Engineer: How does a small helical binder hold a surface where exposed aromatic rings and leucines sit among charged side chains? It has to cover the greasy patches without stranding a charge away from water. The target is Peroxin-7 from Pancrustacea, and the minibinder has 67 residues.

Target: MDLVSFPLNDCHGYSVKFSPFIERRIACVASQNYGLSGSGFLFVLDLSPTNHLTLAVQSQWTDGLFDLAFAEDHPDIILTASGDGGIQLWDLKTPEVPKLVWKEHSREVCCLDWNQTRQQQLVLSSSWDRSIKLWDPKGTKSICTFLGHSDLVYNVTWSPHLPNCFASVSGDHTLCIWNSTKPGQPVVKLTAHATEVLACDWSKYDRNVIATGGVDGRIRAWDLRNTTAPCFELIGHEYAVKRLRFSPHQAHLLASCSYDMTTRVWDTRRLQPEVFAHHREFVYGLDFSCLSPDKVADCSWDRTVSIYTPPSVLNTE

Starting binder: MKEVAMSRYLPFFKMPEELKRTFYKKNTVEELREHMRSKGVDEEDPELFEFLLELYKLFLPKKRARQ

In silico complex, binder last:
Amino acid sequence: MDLVSFPLNDCHGYSVKFSPFIERRIACVASQNYGLSGSGFLFVLDLSPTNHLTLAVQSQWTDGLFDLAFAEDHPDIILTASGDGGIQLWDLKTPEVPKLVWKEHSREVCCLDWNQTRQQQLVLSSSWDRSIKLWDPKGTKSICTFLGHSDLVYNVTWSPHLPNCFASVSGDHTLCIWNSTKPGQPVVKLTAHATEVLACDWSKYDRNVIATGGVDGRIRAWDLRNTTAPCFELIGHEYAVKRLRFSPHQAHLLASCSYDMTTRVWDTRRLQPEVFAHHREFVYGLDFSCLSPDKVADCSWDRTVSIYTPPSVLNTE
Amino acid sequence: MKEVAMSRYLPFFKMPEELKRTFYKKNTVEELREHMRSKGVDEEDPELFEFLLELYKLFLPKKRARQ
């Protein structure tokens, strides 16, 4: 396993993503003082030919940054979500100030997702204000707001399969499925865990399957055609599951990161994980590379971001 | 301020989001101190207790600016 790490200075890592355009590029947001005071930073890092992470671009915001999304239509555009309720649009060619700031959420913005279909350039945001907002990145105001969660909305994610379809998870213990063109009620509302639900992700290979991760340390997979019980459950995390990612390259692989300080790559056929314990604090960010099928990235409150090749991703069976 | 591993609070709080909610709900250092005492933090982990109080003091100006 080739573990490559980069220090986030004195900042705690909150989210990490691979560029959808530049194979050896990642971005990470990190915040001073756990996002409770001081600034947030966007780090854009390139994995060099000599297998070291080097800083390509750094941007600073006056509040903590808690999530990011690469644009799906331009390699140099990144959105960040901030503790002041803002969303910043950055152009990496001029990183000193954001090109645009959206300020409509009344509490921290904790999750962003840019639609990956590239036929529809739309962005979702979720917030501690219990709402989800839909944005056109070329606009100045949200298109609409989705209300229906009775607690904080920790994660929001577009379906990679179903048009105009996205999921959200909340401290109200539910998973909701929405039609983005009909902002009234969710199409499905499901009590996914007996605890707060922090994470969700859609299968890249089965359009009916979505996984949820909760404060109970459980990961549950749901077939939306029959939601009376999860179709499988992954048990092993000792504390809350913070992020989930289905592999875009192998149908049976799912990655998770947790407040138990581990990242895990599960074989969903065997319900067993490969466990990575290289972090010494909560693991807050996690991503699979779409362009480099052998690469995973994670980041942590231990002030590091890492890239590595789990042995499990090399098993093509 | 002497940094303590934040993961040490898990016996007292179920997740970092609960701590942050508590920081928003309390209005004074004394109110937070009383809350943490009710959870036994001061007796079971006095170093963590002091660290969380110092973090709250750092948060107060940001909380007021957001309100």
């Amino acid at each position: 396993m080739d573990l490559v790490s980069f220090p986030l200075n004195d900042c705690h890592g909150y989210s990490v993503k691979f560029s959808p355009f530049i194979e050896r590029r990642i971005a990470c947001v990190a915040s001073q003082n756990y996002g409770l005071s001081g600034s947030g930073f966007l780090f854009v890092l390139d994995l060099s030919p000599t297998n070291h992470l080097t800083l390509a671009v750094q941007s600073q915001w006056t509040d903590g940054l808690f999530d990011l999304a690469f644009a799906e239509d331009h390699p140099d555009i990144i959105l960040t979500a901030s503790g002041d309720g803002g969303i910043q649009l950055w152009d990496l060619k001029t990183p000193e100030v954001p090109k645009l700031v959206w300020k409509e959420h009344s509490r921290e913005v904790c999750c962003l997702d840019w639609n990956q279909t590239r036929q529809q350039q739309l962005v979702l945001s979720s917030s501690w204000d219990r709402s989800i907002k839909l944005w056109d990145p070329k606009g100045t105001k949200s298109i609409c707001t989705f209300l229906g969660h009775s607690d904080l909305v920790y994660n929001v994610t577009w379906s990679p399969h179903l048009p105009n379809c996205f999921a959200s998870v909340s401290g109200d213990h539910t998973l909701c499925i929405w039609n983005s063109t009909k902002p009234g009620q969710p199409v499905v509302k499901l009590t996914a865990h007996a605890t707060e639900v922090l994470a969700c992700d859609w299968s890249k290979y089965d359009r009916n399957v979505i996984a949820t991760g909760g404060v109970d340390g459980r990961i549950r997979a749901w077939d939306l055609r029959n939601t009376t019980a999860p179709c499988f459950e992954l048990i092993g995390h000792e504390y809350a599951v913070k992020r989930l990612r289905f592999s875009p390259h192998q149908a049976h692989l799912l990655a998770s990161c947790s407040y138990d300080m581990t990242t895990r790559v599960w074989d969903t056929r065997r319900l067993q994980p490969e466990v990575f314990a290289h972090h010494r604090e909560f693991v807050y960010g996690l991503d699979f590379s779409c362009l480099s099928p052998d690469k995973v990235a994670d980041c942590s409150w231990d002030r590091t971001v890492s890239i590595y090749t789990p042995p499990s991703v090399l098993n093509t069976e | 301020m002497k940094e303590v591993a934040m993961s040490r609070y898990l016996p007292f709080f179920k997740m970092p989001e609960e701590l942050k909610r508590t920081f928003y709900k309390k209005n004074t250092v004394e109110e937070l101190r009383e809350h943490m005492r009710s959870k036994g933090v001061d007796e079971e982990d006095p170093e963590l207790f002091e660290f969380l109080l110092e973090l709250y003091k750092l948060f107060l100006p940001k909380k007021r600016a957001r309100q």

Analyst: All the structures and binding effects we discuss are computed, and none is measured. Each mutant is compared with the incumbent, the best design so far.

Engineer: What comes of changing the binder's M to V at position 6 and R to V at position 21?

Analyst: The pair is computed to be strongly unfavorable. V6 still reaches target Y34 and E281 but loses W301. Binder R21 lay against target W128 and L152 and paired with D151, whereas valine holds none of them. Either loss could be responsible.

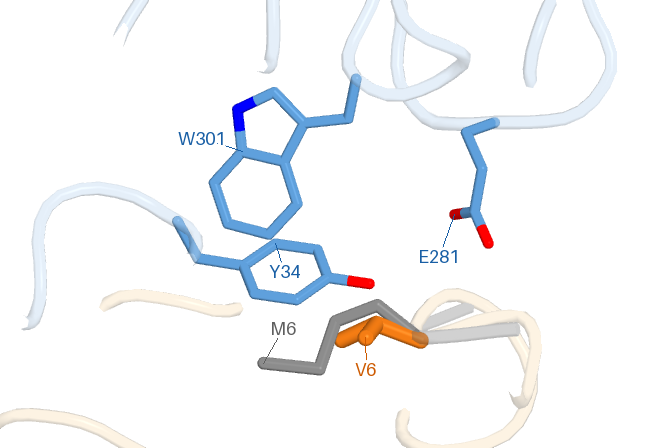
M to V at position 6, with the old side chain gray, the new one orange, and target Y34, E281 and W301 blue. Throughout, dashed lines are the polar contacts of just the one model drawn; the discussion ignores those that don't recur across predictions.

Engineer: And M to I at position 6, with K to D at position 14?

Analyst: The modelled interaction gets much weaker, with no reliable placement of the binder. Its K14 formed a salt bridge with target E196, so aspartate may be repelled. Branched isoleucine may also fit poorly against target Y34 and W301.

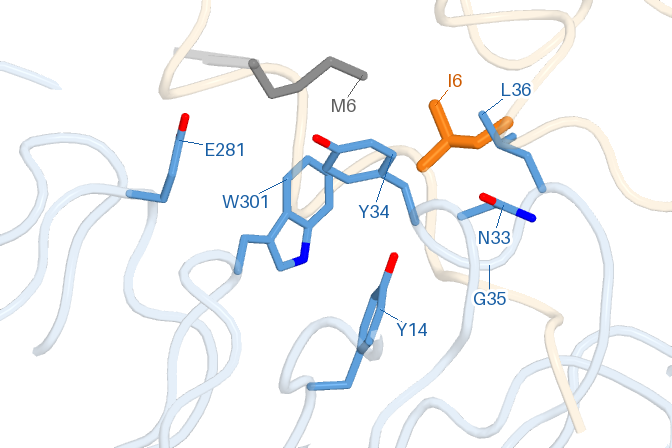
M to I at position 6, overlaid on the earlier pose near target Y34, E281 and W301.

Engineer: What about S to M at position 7?

Analyst: It is predicted to be very harmful. In the first helix, serine sat against target F282 and hydrogen-bonded through its backbone to E281. Methionine may be too bulky there, although the mutant's placement is too uncertain to tell.

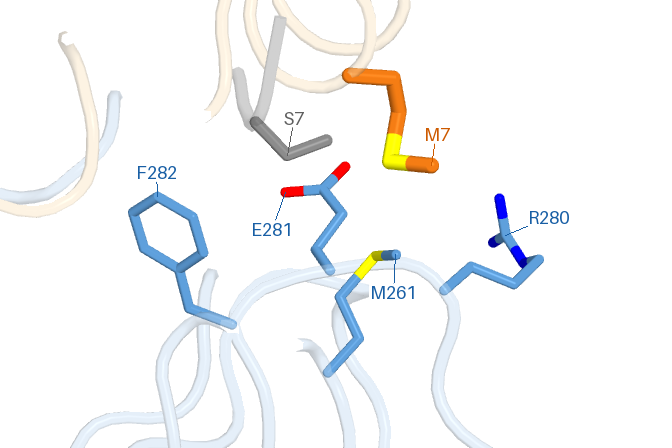
S to M at position 7, beside target M261, E281 and F282.

Engineer: Take E to D at position 3 and A to P at position 5.

Analyst: Together they are computed to be favorable, and this mutant becomes the incumbent. D3 keeps the hydrogen bond to target Y34 and the salt bridge to R303, while P5, like alanine, only grazes target E281. Elsewhere, binder K20 gains target L36, and binder R21 gains target Y154 and E196. Proline might stiffen the loop before the first helix, but neither change is isolated.

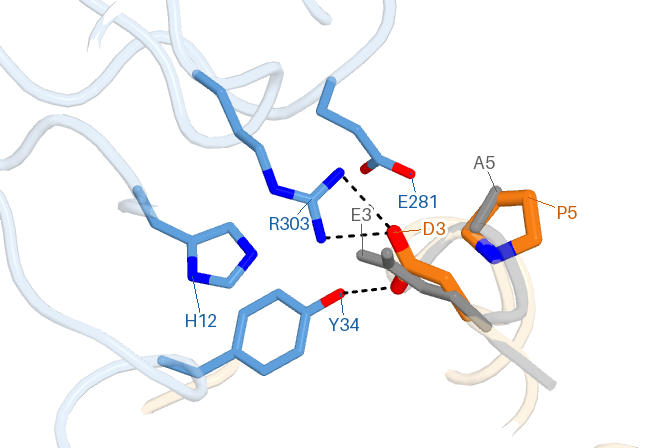
E to D at position 3 and A to P at position 5, with target Y34, E281 and R303.

Engineer: How does L to A at position 10 fare?

Analyst: The modelled interaction becomes far weaker. Leucine in the first helix covered target Y239 and F282, and alanine seems too short to bury those rings. Binder P16 also loses target Y284.

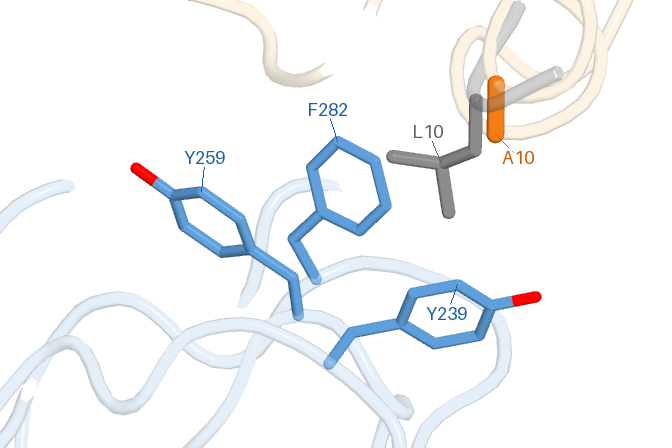
L to A at position 10, near target Y239, Y259 and F282.

Engineer: And M to E at position 6?

Analyst: That is computed to be highly unfavorable, and no dependable pose emerges. In the incumbent, methionine nestles among target Y34, F282 and W301. A carboxylate is probably costly among those rings, especially beside target E281.

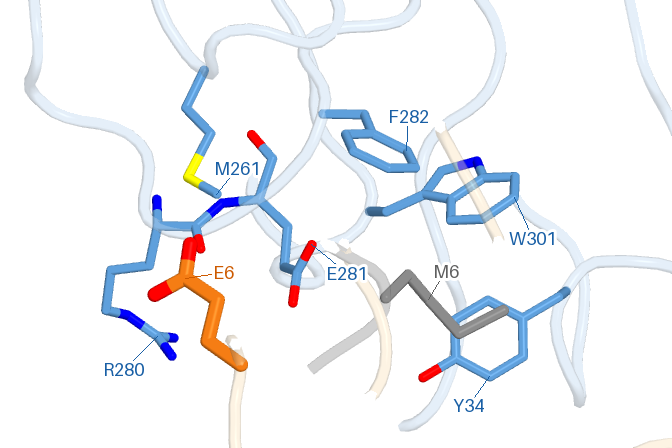
M to E at position 6, overlaid on the earlier pose with target Y34, E281, F282 and W301.

Engineer: What of Y to W at position 24 with R to H at position 66?

Analyst: The combination is predicted to be very harmful. Binder Y24 rested on target R107, E108 and W128 and hydrogen-bonded to E108, but tryptophan merely brushes R107. Binder R66 formed salt bridges with target D63 and E108 and bonded to the backbone of G35 and G83. Histidine, shorter and mostly neutral, keeps none of that. Both changes may contribute.

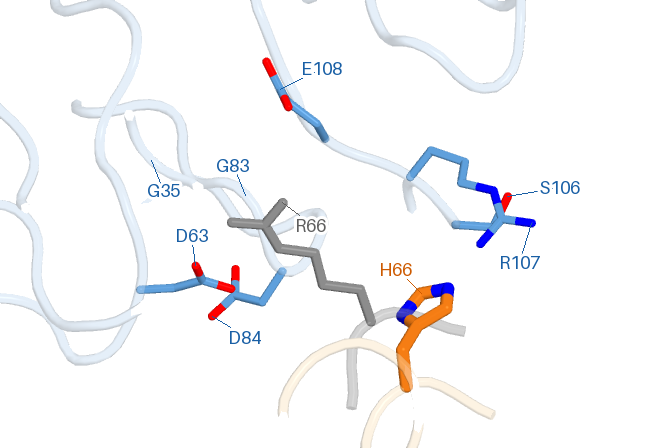
R to H at position 66, with target G35, D63, G83 and E108.

Engineer: Consider D to E at position 3 with M to T at position 15.

Analyst: The modelled interaction gets stronger, and both changes carry forward. Position 3 returns to glutamate with the same partners. In the loop before the second helix, T15 retains target V215 and Y259 but leaves E196, while binder E17 gains target L198. A smaller residue may let that helix settle, though the credit belongs to the pair.

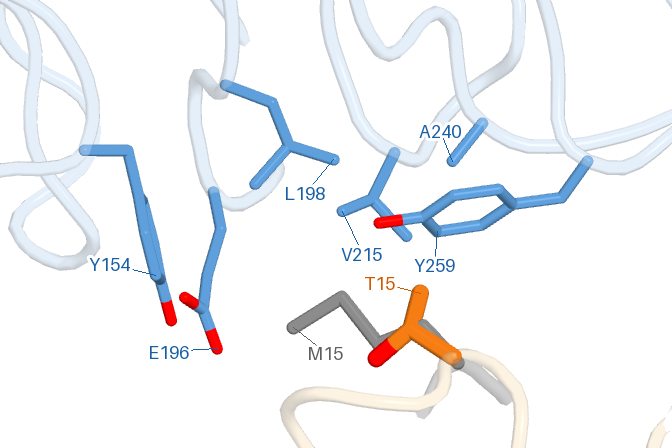
M to T at position 15, among target E196, L198, V215 and Y259.

Engineer: What does P to M at position 16 do?

Analyst: It is computed to be strongly unfavorable. At the start of the second helix, proline fitted against target Y259, F282, Y284 and W301. Methionine picks up target L36 and a backbone hydrogen bond to Y259, but gives up F282 and Y284. The compact ring apparently suits this aromatic cluster better.

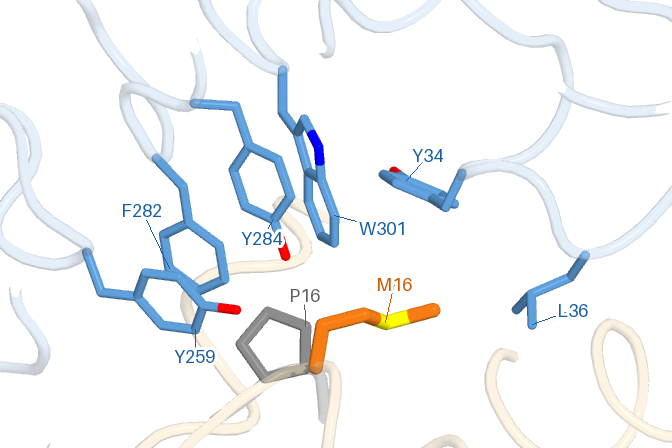
P to M at position 16, with target L36, Y259, F282, Y284 and W301.

Engineer: And E to R at position 17, plus K to R at position 62?

Analyst: This mutant is predicted to be very harmful to binding. Binder E17 paired with target K242 and hydrogen-bonded to Y259, whereas arginine turns toward target D151 and L152. Binder R21 loses target W128 and L152, perhaps through competition. R62 keeps the salt bridge to target D63 but moves its hydrogen bonds from the backbone of G38 and T62 to that of G35 and L36. The charge reversal is a plausible cause, but it is not tested alone.

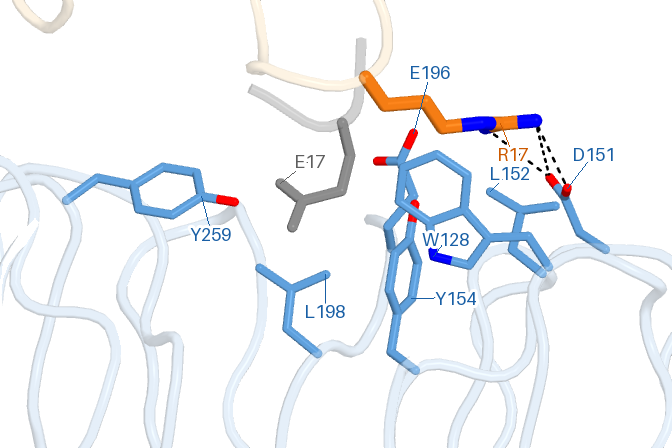
E to R at position 17, near target W128, D151, L152 and Y259.

Engineer: How about L to A at position 10 on the current incumbent?

Analyst: The modelled interaction again gets weaker, though less severely. Target Y239 and F282 lose their leucine partner, and a new hydrogen bond from binder S7 to target E281 apparently cannot compensate.

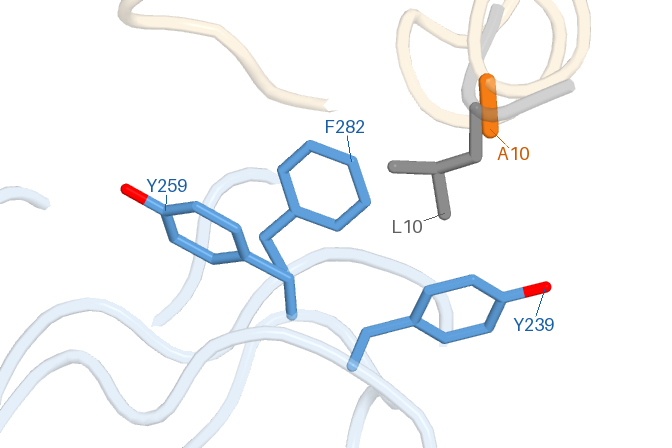
L to A at position 10, beside target Y239 and F282.

Engineer: What happens with F to V at position 59?

Analyst: It is computed to be very unfavorable. Phenylalanine in the fourth helix leaned on target L36, which valine hardly reaches. Contacts also rearrange around binder S7 and E17, suggesting that the large ring helps seat the whole binder.

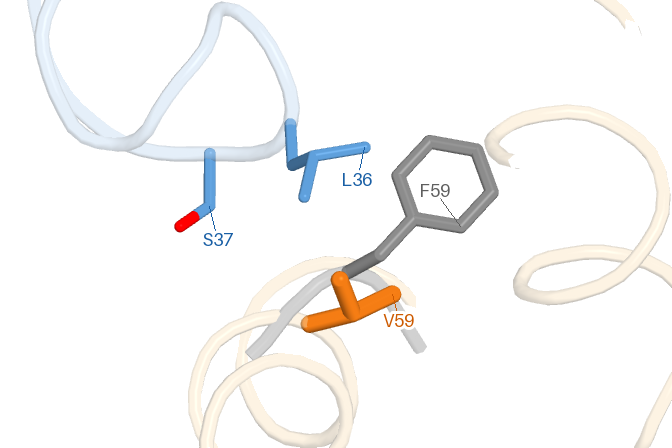
F to V at position 59, with target L36 and S37.

Engineer: Take F to V at position 23 and L to R at position 58.

Analyst: Together they make the modelled interaction much weaker. V23 loses the hold that phenylalanine had on target L36. Binder L58 only skimmed target N33, L36 and S37, and arginine skims N33 and S37. Uncovering target L36 may be the cost, but the changes cannot be separated.

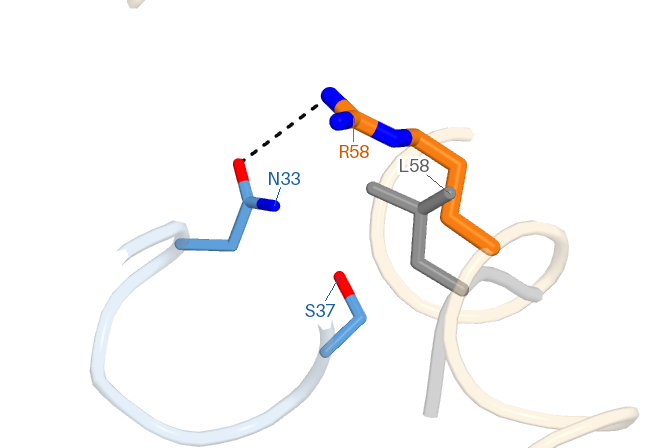
L to R at position 58, near target N33 and S37.

Engineer: And S to D at position 7 with R to P at position 21?

Analyst: They are predicted to be severely harmful, leaving no trustworthy pose. Aspartate would bring negative charge near target E281. Proline removes the side chain that paired with target D151 and E196, and it may distort the second helix. Both explanations are inferences.

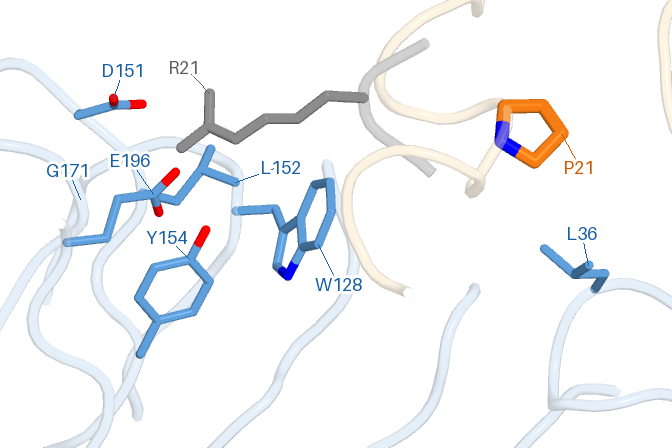
R to P at position 21, overlaid on the earlier pose with target W128, D151, Y154 and E196.

Engineer: What about Y to M at position 9?

Analyst: That change is predicted to be helpful and joins the incumbent. Both side chains lie against target F282 from the first helix. Flexible methionine may fit more comfortably, but the contacts do not explain the gain.

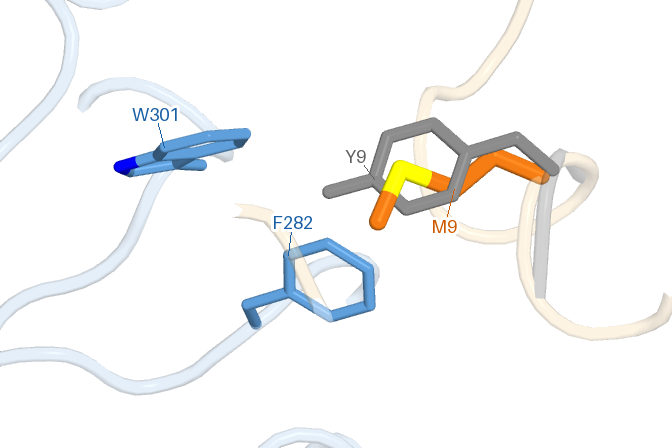
Y to M at position 9, beside target F282 and W301.

Engineer: How does L to P at position 58 compare?

Analyst: It is computed to be strongly unfavorable. Leucine's contact with the target was marginal, yet the binder shifts, with its P16 leaving target Y284 and its K20 no longer lying against target E108. Proline probably disturbs the fourth helix.

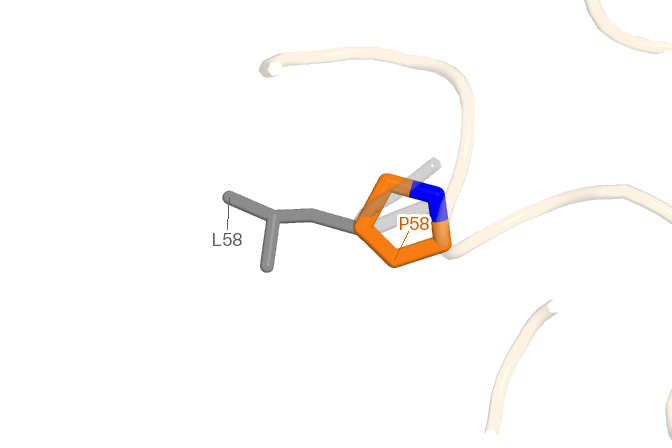
L to P at position 58, with the old binder overlaid on the new pose.

Engineer: And N to D at position 27 with L to E at position 58?

Analyst: The pair is predicted to be harmless but no real help, so the incumbent stays. Loop position 27 has no lasting target contact either way, and E58 adds a hydrogen bond to target S37. Position 58 therefore seems not to require leucine.

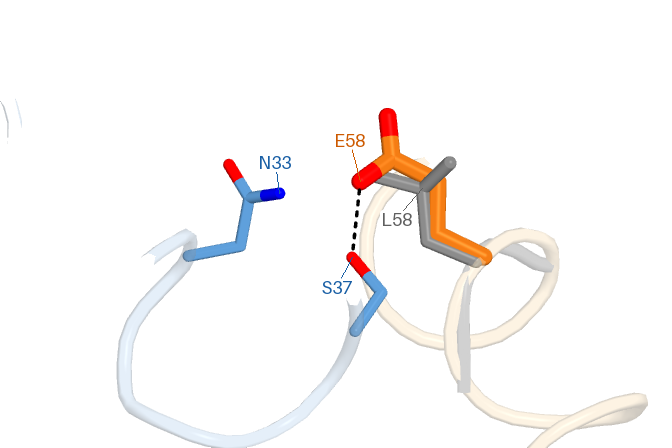
L to E at position 58, with target N33 and S37.

Engineer: Which design ranks highest overall?

Analyst: It carries A to P at position 5, Y to M at position 9 and M to T at position 15. Its modelled interaction is much stronger than the starting binder's, and its interface is predicted with confidence.

Final binder: MKEVPMSRMLPFFKTPEELKRTFYKKNTVEELREHMRSKGVDEEDPELFEFLLELYKLFLPKKRARQ

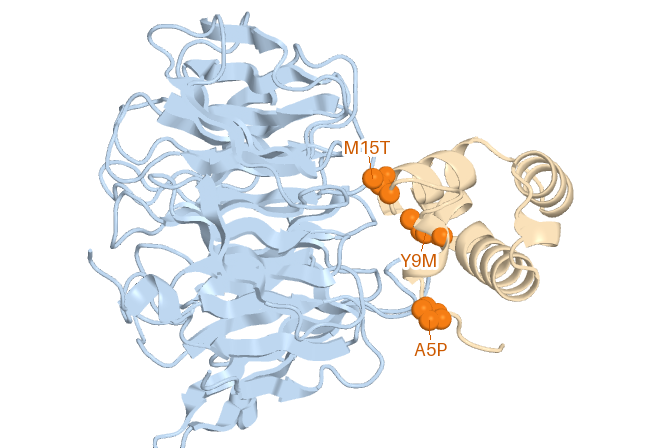
The final complex, with the target pale blue, the binder pale orange, and side chains that differ from the start as orange spheres.

Engineer: So what does this target want from a binder?

Analyst: The predictions favor closely fitted side chains against the aromatic patch around target F282 and W301: methionine at binder positions 6 and 9, small serine at 7, leucine at 10 and compact proline at 16. They also favor large hydrophobic residues over target L36, as binder F59 and probably F23 provide.

The favored designs match charges too, with an acid at binder position 3 for target R303, binder E17 for target K242, binder R21 for target D151 and E196, and binder K20, K62 and R66 for the acidic patch at target D63 and E108. That advice rests on contacts and combined changes, so it is less certain. The predictions argue against shrinking the hydrophobic anchors, putting an acid at position 6, enlarging position 7, or placing proline inside a helix.